Substitutions in a minibinder designed against PrtN

A leucine projecting from a helix, just ahead of a loop with consecutive glycines, marks the middle of the binding site on pyocin activator protein PrtN from an unclassified Sulfitobacter. The binder is a 71-residue miniprotein of two helices joined by a loop. All structures and outcomes described here come from a model's predictions, and none is measured.

Target sequence: MARLSRAPIKPASKKLPQTQVLFTHKEKVKKLMKTIDLLLARFGGEPVIPLEIAANYWNFKPDTLKQKIDDGEIRIPYFSLDESSQKARKFILLVDLATLIENKYAAATAKFQDQWAELDAV

Starting binder sequence: DDDDEYKELLEELAKMMETLLSALEKAAEEFSKTTSPRTRRMIRRTMRVFITRLRFGISLAEEIIEDMRRQ

Modelled complex:
Amino acid sequence: MARLSRAPIKPASKKLPQTQVLFTHKEKVKKLMKTIDLLLARFGGEPVIPLEIAANYWNFKPDTLKQKIDDGEIRIPYFSLDESSQKARKFILLVDLATLIENKYAAATAKFQDQWAELDAV
Amino acid sequence: DDDDEYKELLEELAKMMETLLSALEKAAEEFSKTTSPRTRRMIRRTMRVFITRLRFGISLAEEIIEDMRRQ
């Protein structure tokens, strides 16, 4: 009887399911995709925006947003790109707008969670 | 289909990184235009944020590509 000789069959490896690997990468992309990335996409990669554009996001008049910053209610610095003119247009960093949006969202989320906790306690 | 989902994930990541690179280029241009120390510090701060996010994007792309090759 001829001897059948073959390399030992490799033990079946337990591979992670492809759906679990892909899910992990989706979670990593979600962590990378922050408010700043969404705003950059919206504004075509502009790192700074005019103060009046930022004010329009919350239906503020430009003077209202400026006053809230000057009063310390909103802690975002504005600046001019041309310091030689007092009439120079004022700008903020888009990353600071992203932080402001995140802070407002966190406050709203906390309020919403308190309301859900009261409903679930019944 | 896993291959299509990997492709979509890489395309979305690449688009985000293109936008970050464009933002970094525009910030560098503004940095070169201004002599105000305060304005330069603010622009430099946002440039560091963009660079940090680009590093994350590169590292994640490498992981995704390696997993695709083991598929």

That leucine, target Leu40, meets Thr19 and Ala23 of the binder's first helix and Phe50 of its second. The binder's ends lie along the target helix bearing Leu22 and His25, while the region around its loop reaches target Phe79 and Glu83. Each trial alters the working design, meaning the best binder so far, and is compared with it.

Trial 1 puts isoleucine in place of Val49, and predicted binding is weaker. Both side chains rest against target Val95 from the second helix. The added carbon finds no new partner, which suggests that valine already fills the useful space. Val49 stays.

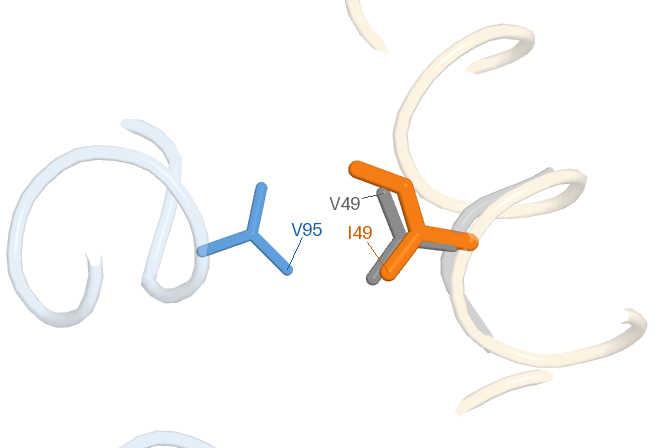
Isoleucine in place of binder Val49 beside target Val95, with the old side chain gray, the new one orange and the target residue blue. In every panel, a dashed line is a polar contact in that particular model; some don't hold up in repeat predictions, and the text doesn't count them.

In trial 2, leucine in place of Tyr6 leaves predicted binding about the same. Early in the first helix, the tyrosine lies against target Leu22 and hydrogen-bonds to target Gln18. Leucine keeps only the nonpolar contact, so the hydrogen bond seems to contribute little. The working design retains tyrosine.

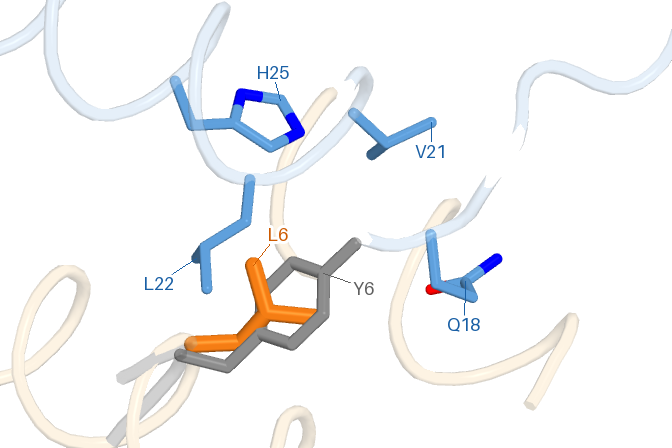
Leucine in place of binder Tyr6, with target Gln18, Val21, Leu22 and His25.

Trial 3 combines tryptophan in place of Tyr6 with methionine in place of Arg53, and comes out far behind in the prediction. From the second helix, Arg53 forms a salt bridge with target Asp37, hydrogen-bonds to the backbone of target Leu32 and lies along target Leu32 and Lys34. The variant cannot be placed reliably, so its contacts are unknown. Methionine cannot reproduce the arginine's polar interactions, a plausible cause, but the larger ring near target Leu22 may also contribute. Neither substitution is kept.

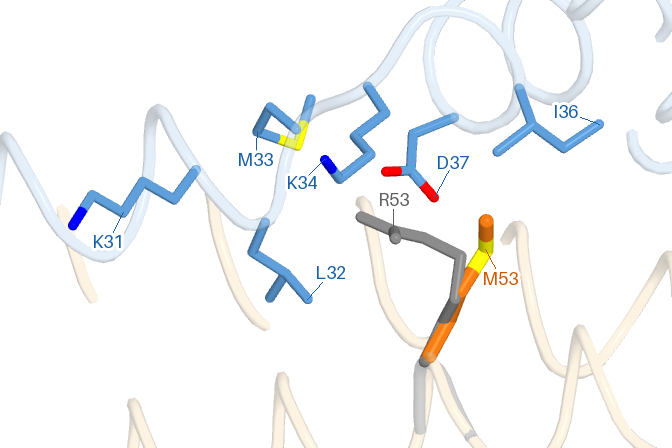
Methionine in place of binder Arg53, overlaid on the earlier design's pose, with target Leu32, Lys34, Ile36 and Asp37.

With arginine in place of Lys26 and glutamate in place of Ala27, trial 4 gives much weaker predicted binding. In the first helix, Lys26 pairs with target Glu46 and hydrogen-bonds to the backbone of target Gly44, and both original residues touch target Pro47. No dependable arrangement emerges for the variant. Arginine preserves the positive charge but changes its geometry, while glutamate adds bulk and negative charge near an acidic target residue. Either could disturb the fit against this loop, and both are dropped.

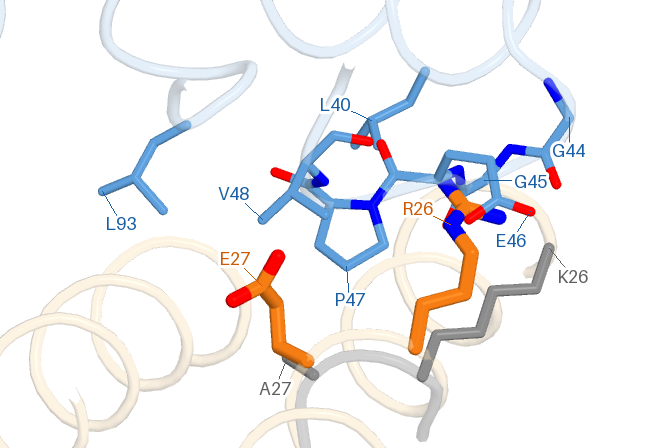
Arginine in place of binder Lys26 and glutamate in place of Ala27, overlaid on the earlier design's pose, with target Gly44, Glu46 and Pro47.

Leucine in place of Ala23, in trial 5, is predicted to weaken binding greatly. The alanine's methyl group sits against target Leu40, and with leucine the model is unsure where the binder belongs. The likely reading is that the first helix approaches the target too closely here to admit a large side chain, even a hydrophobic one. Alanine remains.

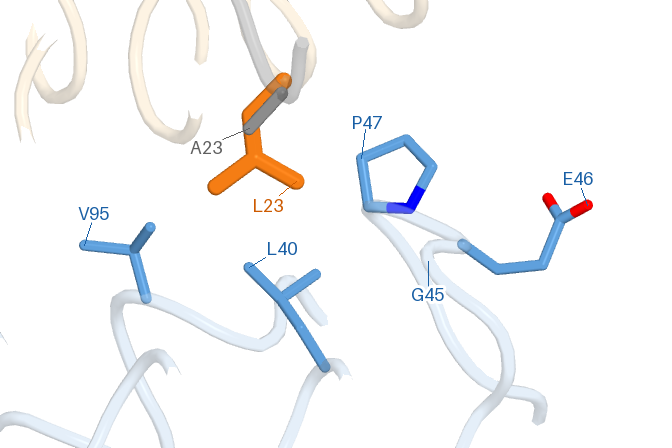
Leucine in place of binder Ala23, with target Leu40, Gly45 and Pro47.

Trial 6 introduces glutamine in place of Lys26 and tyrosine in place of Met42, and the pair comes out behind in the prediction. Glutamine hydrogen-bonds to the backbone of target Gly44 and Gly45 and still touches Pro47, but the salt bridge to target Glu46 is gone. On the second helix, tyrosine covers the same target residues as methionine, namely Pro77, Phe79 and Leu93. Binder Tyr6 also settles against target Gln18. The lost charge pair may explain the decline, although a poorer fit of the rigid ring cannot be excluded. The working design is unchanged.

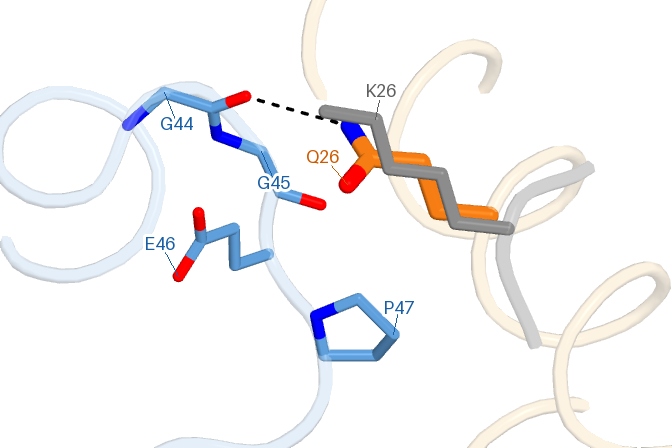
Glutamine in place of binder Lys26, with target Gly44, Gly45, Glu46 and Pro47.

In trial 7, serine in place of Asp2 and tryptophan in place of Met42 make predicted binding far weaker. Asp2, at the start of the first helix, only grazes target Gln18 and Leu22, whereas Met42 occupies the hydrophobic patch around target Phe79. A bulky indole replacing a flexible chain is therefore the likelier cause, but the substitutions are not separated and the variant's position is uncertain. Both are discarded.

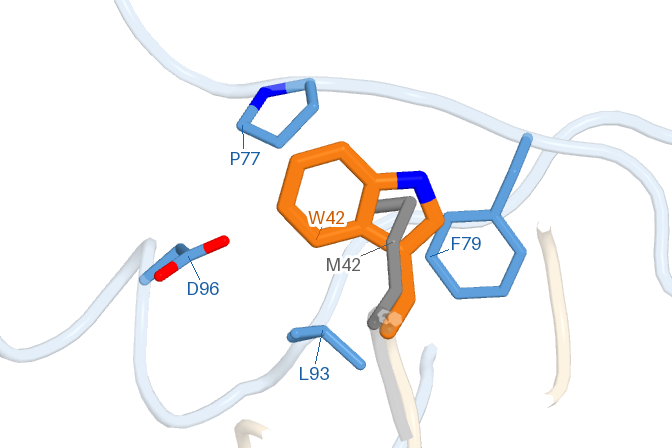
Tryptophan in place of binder Met42, with target Pro77, Phe79, Leu93 and Asp96.

Trial 8, with methionine in place of Asp2 and glutamate in place of Thr19, falls far behind in the prediction. Thr19 leans on target Leu40, and the variant yields no trustworthy contacts for comparison. A carboxylate may be poorly suited to a spot beside that leucine and near acidic target Asp37, though the peripheral methionine could share responsibility. Neither is carried forward.

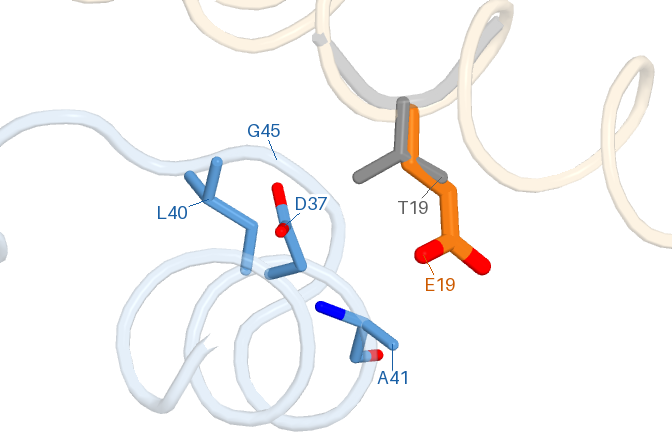
Glutamate in place of binder Thr19, overlaid on the earlier design's pose, with target Asp37, Leu40, Ala41 and Gly45.

Glutamine in place of Glu63, in trial 9, comes out about level in the prediction. Late in the second helix, a salt bridge to target Lys28 becomes a hydrogen bond to the same residue. A neutral polar partner apparently serves this lysine about as well as a charged one. The working design keeps Glu63.

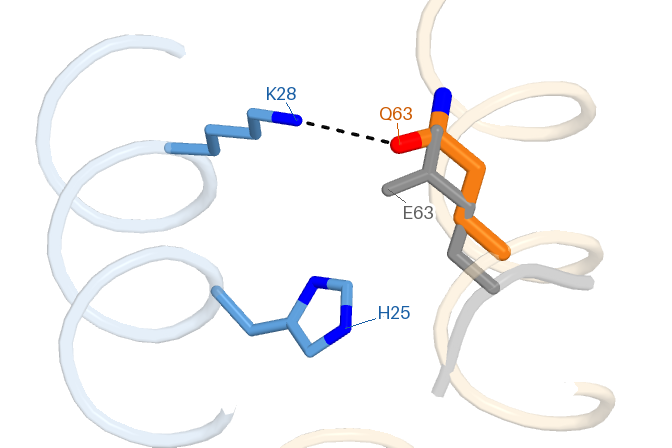
Glutamine in place of binder Glu63, with target His25 and Lys28.

Trial 10 puts asparagine in place of Thr19, and predicted binding is stronger. Asparagine touches target Leu40 as threonine does, and the differences appear nearby. Binder Leu20 now reaches Leu40 too, and the backbone of binder Ala23 hydrogen-bonds to that of target Gly45. Farther away, binder Tyr6 loses its hydrogen bond to target Gln18. The small, neutral amide may let the middle of the first helix seat more closely. Asn19 enters the working design.

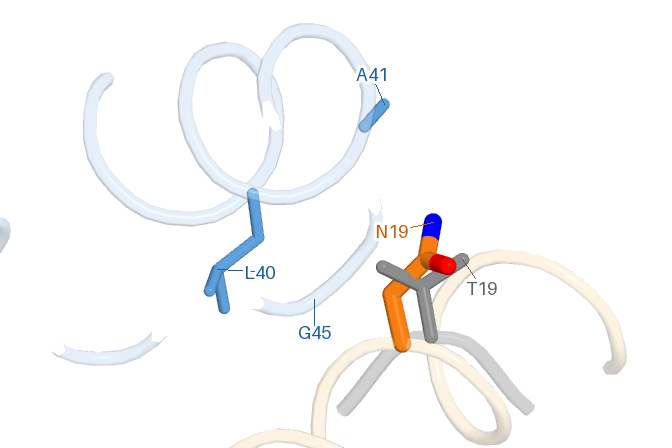
Asparagine in place of binder Thr19, with target Leu40, Ala41 and Gly45.

In trial 11, valine in place of Met42 together with leucine in place of Phe56 is predicted to weaken binding sharply. Met42 spans target Pro77, Phe79 and Leu93, while Phe56, farther along the second helix, covers target Leu32. Both replacements are hydrophobic but smaller, and may fall short of those surfaces. The model settles on no reliable complex, and the loss cannot be assigned to either alone. Both original residues stay.

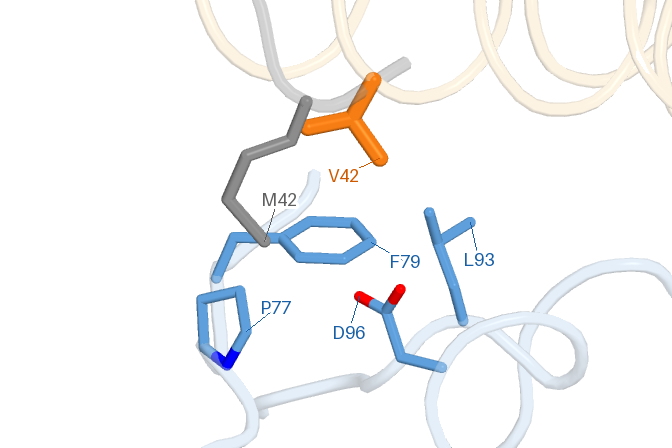
Valine in place of binder Met42, with target Pro77, Phe79, Leu93 and Asp96.

Trial 12 pairs glutamate in place of Asp2 with tyrosine in place of Thr35, and predicted binding is much weaker. In the current working design, Asp2 hydrogen-bonds to target Gln18, and Thr35 in the binder's loop just brushes target Glu83. The variant's placement is unresolved, and these modest contacts do not explain so large a loss. The pair is set aside.

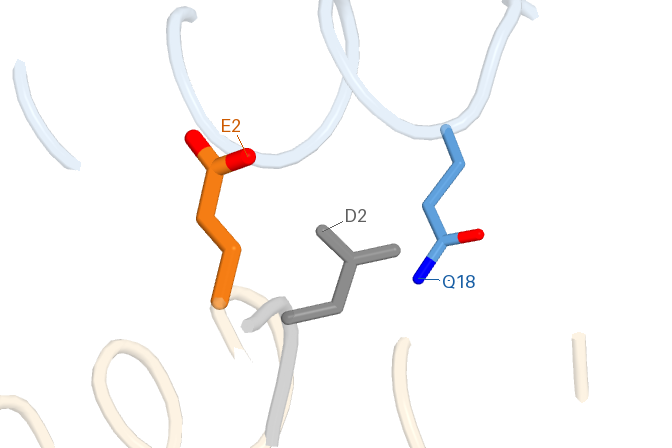
Glutamate in place of binder Asp2, overlaid on the earlier design's pose, with target Gln18.

With glutamine in place of Met16, trial 13 comes out far behind in the prediction. This first-helix methionine lies against target Met33 and Asp37, and the variant cannot be positioned with confidence. Glutamine is similar in length but ends in a polar amide, so the position probably depends on nonpolar character. Met16 is retained.

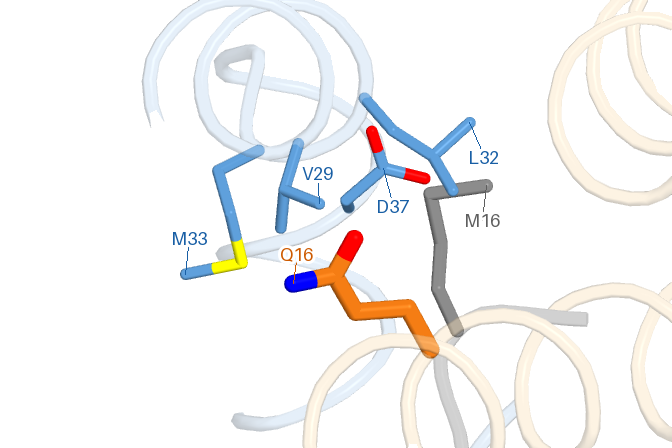
Glutamine in place of binder Met16, with target Val29, Leu32, Met33 and Asp37.

In trial 14, isoleucine in place of Asp2 and leucine in place of Glu30 are predicted to strengthen binding greatly. Isoleucine gives up the hydrogen bond to target Gln18 and only skims target Thr19 and Leu22. At the other end of the first helix, Glu30 touches target Leu81, and leucine extends that contact to include target Val48. Replacing a charge with a hydrophobic group against these nonpolar residues is the more plausible source of the gain, although no variant isolates it. Both substitutions join Asn19 in the working design.

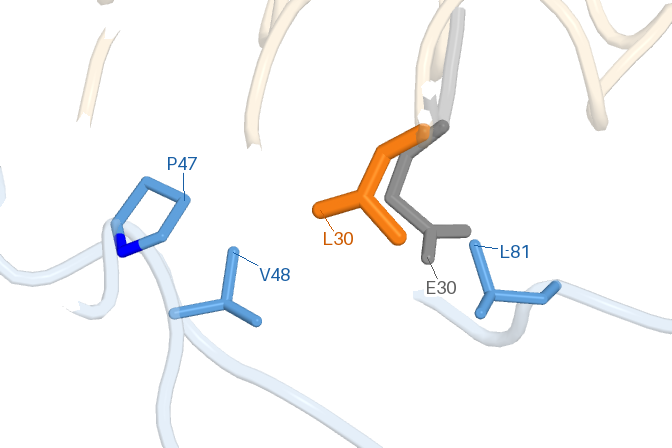
Leucine in place of binder Glu30, with target Pro47, Val48 and Leu81.

Trial 15 puts tryptophan in place of Arg45, and the variant comes out behind in the prediction. On the second helix, the arginine's salt bridge with target Asp96 gives way to nonpolar contact with target Leu93 and Val95, and binder Phe50 loses touch with target Leu40. The new packing seems not to repay the lost charge pair and the disturbance at the middle of the site. Arg45 stays.

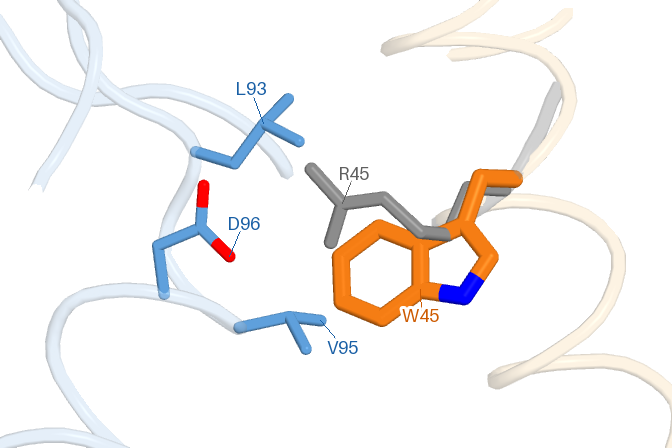
Tryptophan in place of binder Arg45, with target Leu93, Val95 and Asp96.

In trial 16, glutamine in place of Met16 and isoleucine in place of Phe50 give far weaker predicted binding. Glutamine keeps the methionine's contact with target Leu32 and Met33 but not Asp37. Phe50 nestles among target Ile36, Leu40, Pro47 and Val95, whereas isoleucine finds no consistent partner. Binder Arg53 shifts its hydrogen bond from the backbone of target Leu32 to that of Lys31 and approaches the like charge of target Lys34. Binder Ala23 leaves target Pro47, and binder Leu13 meets target Leu32. Losing the aromatic ring probably hurts, but the glutamine alone causes a large loss in trial 13, so the isoleucine's share is unknown. Neither is adopted.

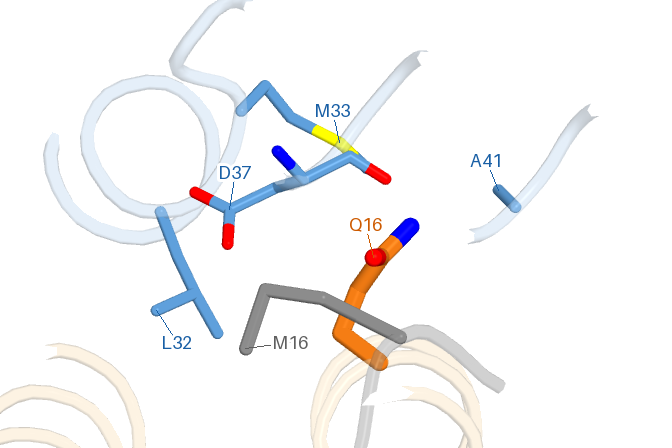
Glutamine in place of binder Met16, with target Leu32, Met33, Asp37 and Ala41.

The best design overall is that of trial 14, carrying isoleucine in place of Asp2, asparagine in place of Thr19 and leucine in place of Glu30. Its predicted binding is far stronger than that of the starting binder, and its interface is modelled with confidence.

Final binder sequence: DIDDEYKELLEELAKMMENLLSALEKAAELFSKTTSPRTRRMIRRTMRVFITRLRFGISLAEEIIEDMRRQ

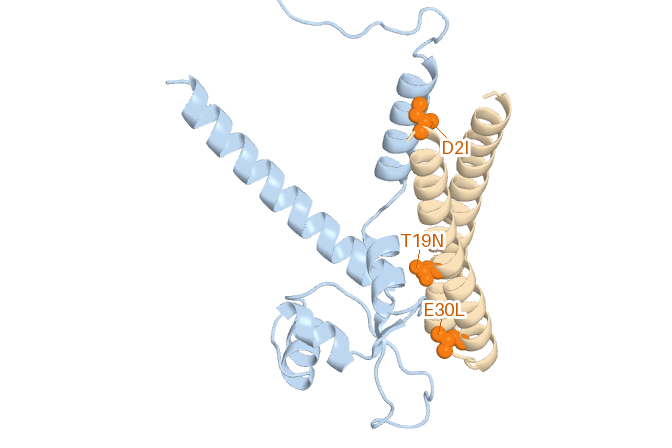
The whole final complex, with the target pale blue, the binder pale orange and the side chains that differ from the start as orange spheres.

Against this target, the predictions favor a close, largely hydrophobic fit around target Leu40. The clearest evidence, from single substitutions in the binder, supports nonpolar methionine at 16, neutral asparagine at 19, small alanine at 23 and valine over isoleucine at 49. Paired substitutions suggest, less firmly, that the binder benefits from leucine at 30 against target Val48 and Leu81, flexible methionine at 42 against target Pro77, Phe79 and Leu93, and phenylalanine at 50 and 56 against target Leu40 and Leu32, respectively.

Around this core, the predictions favor positive binder residues opposite the target's acids: Lys26 with Glu46, Arg45 with Asp96 and Arg53 with Asp37, although only Arg45 is tested alone. The binder's periphery tolerates leucine at 6 or glutamine at 63. The changes to avoid, by these predictions, are bulk at binder position 23, a polar amide at 16 and trading the salt bridge at 45 for a large ring, and, more tentatively, negative charge at 19 or 27 and a marked change of size at 42.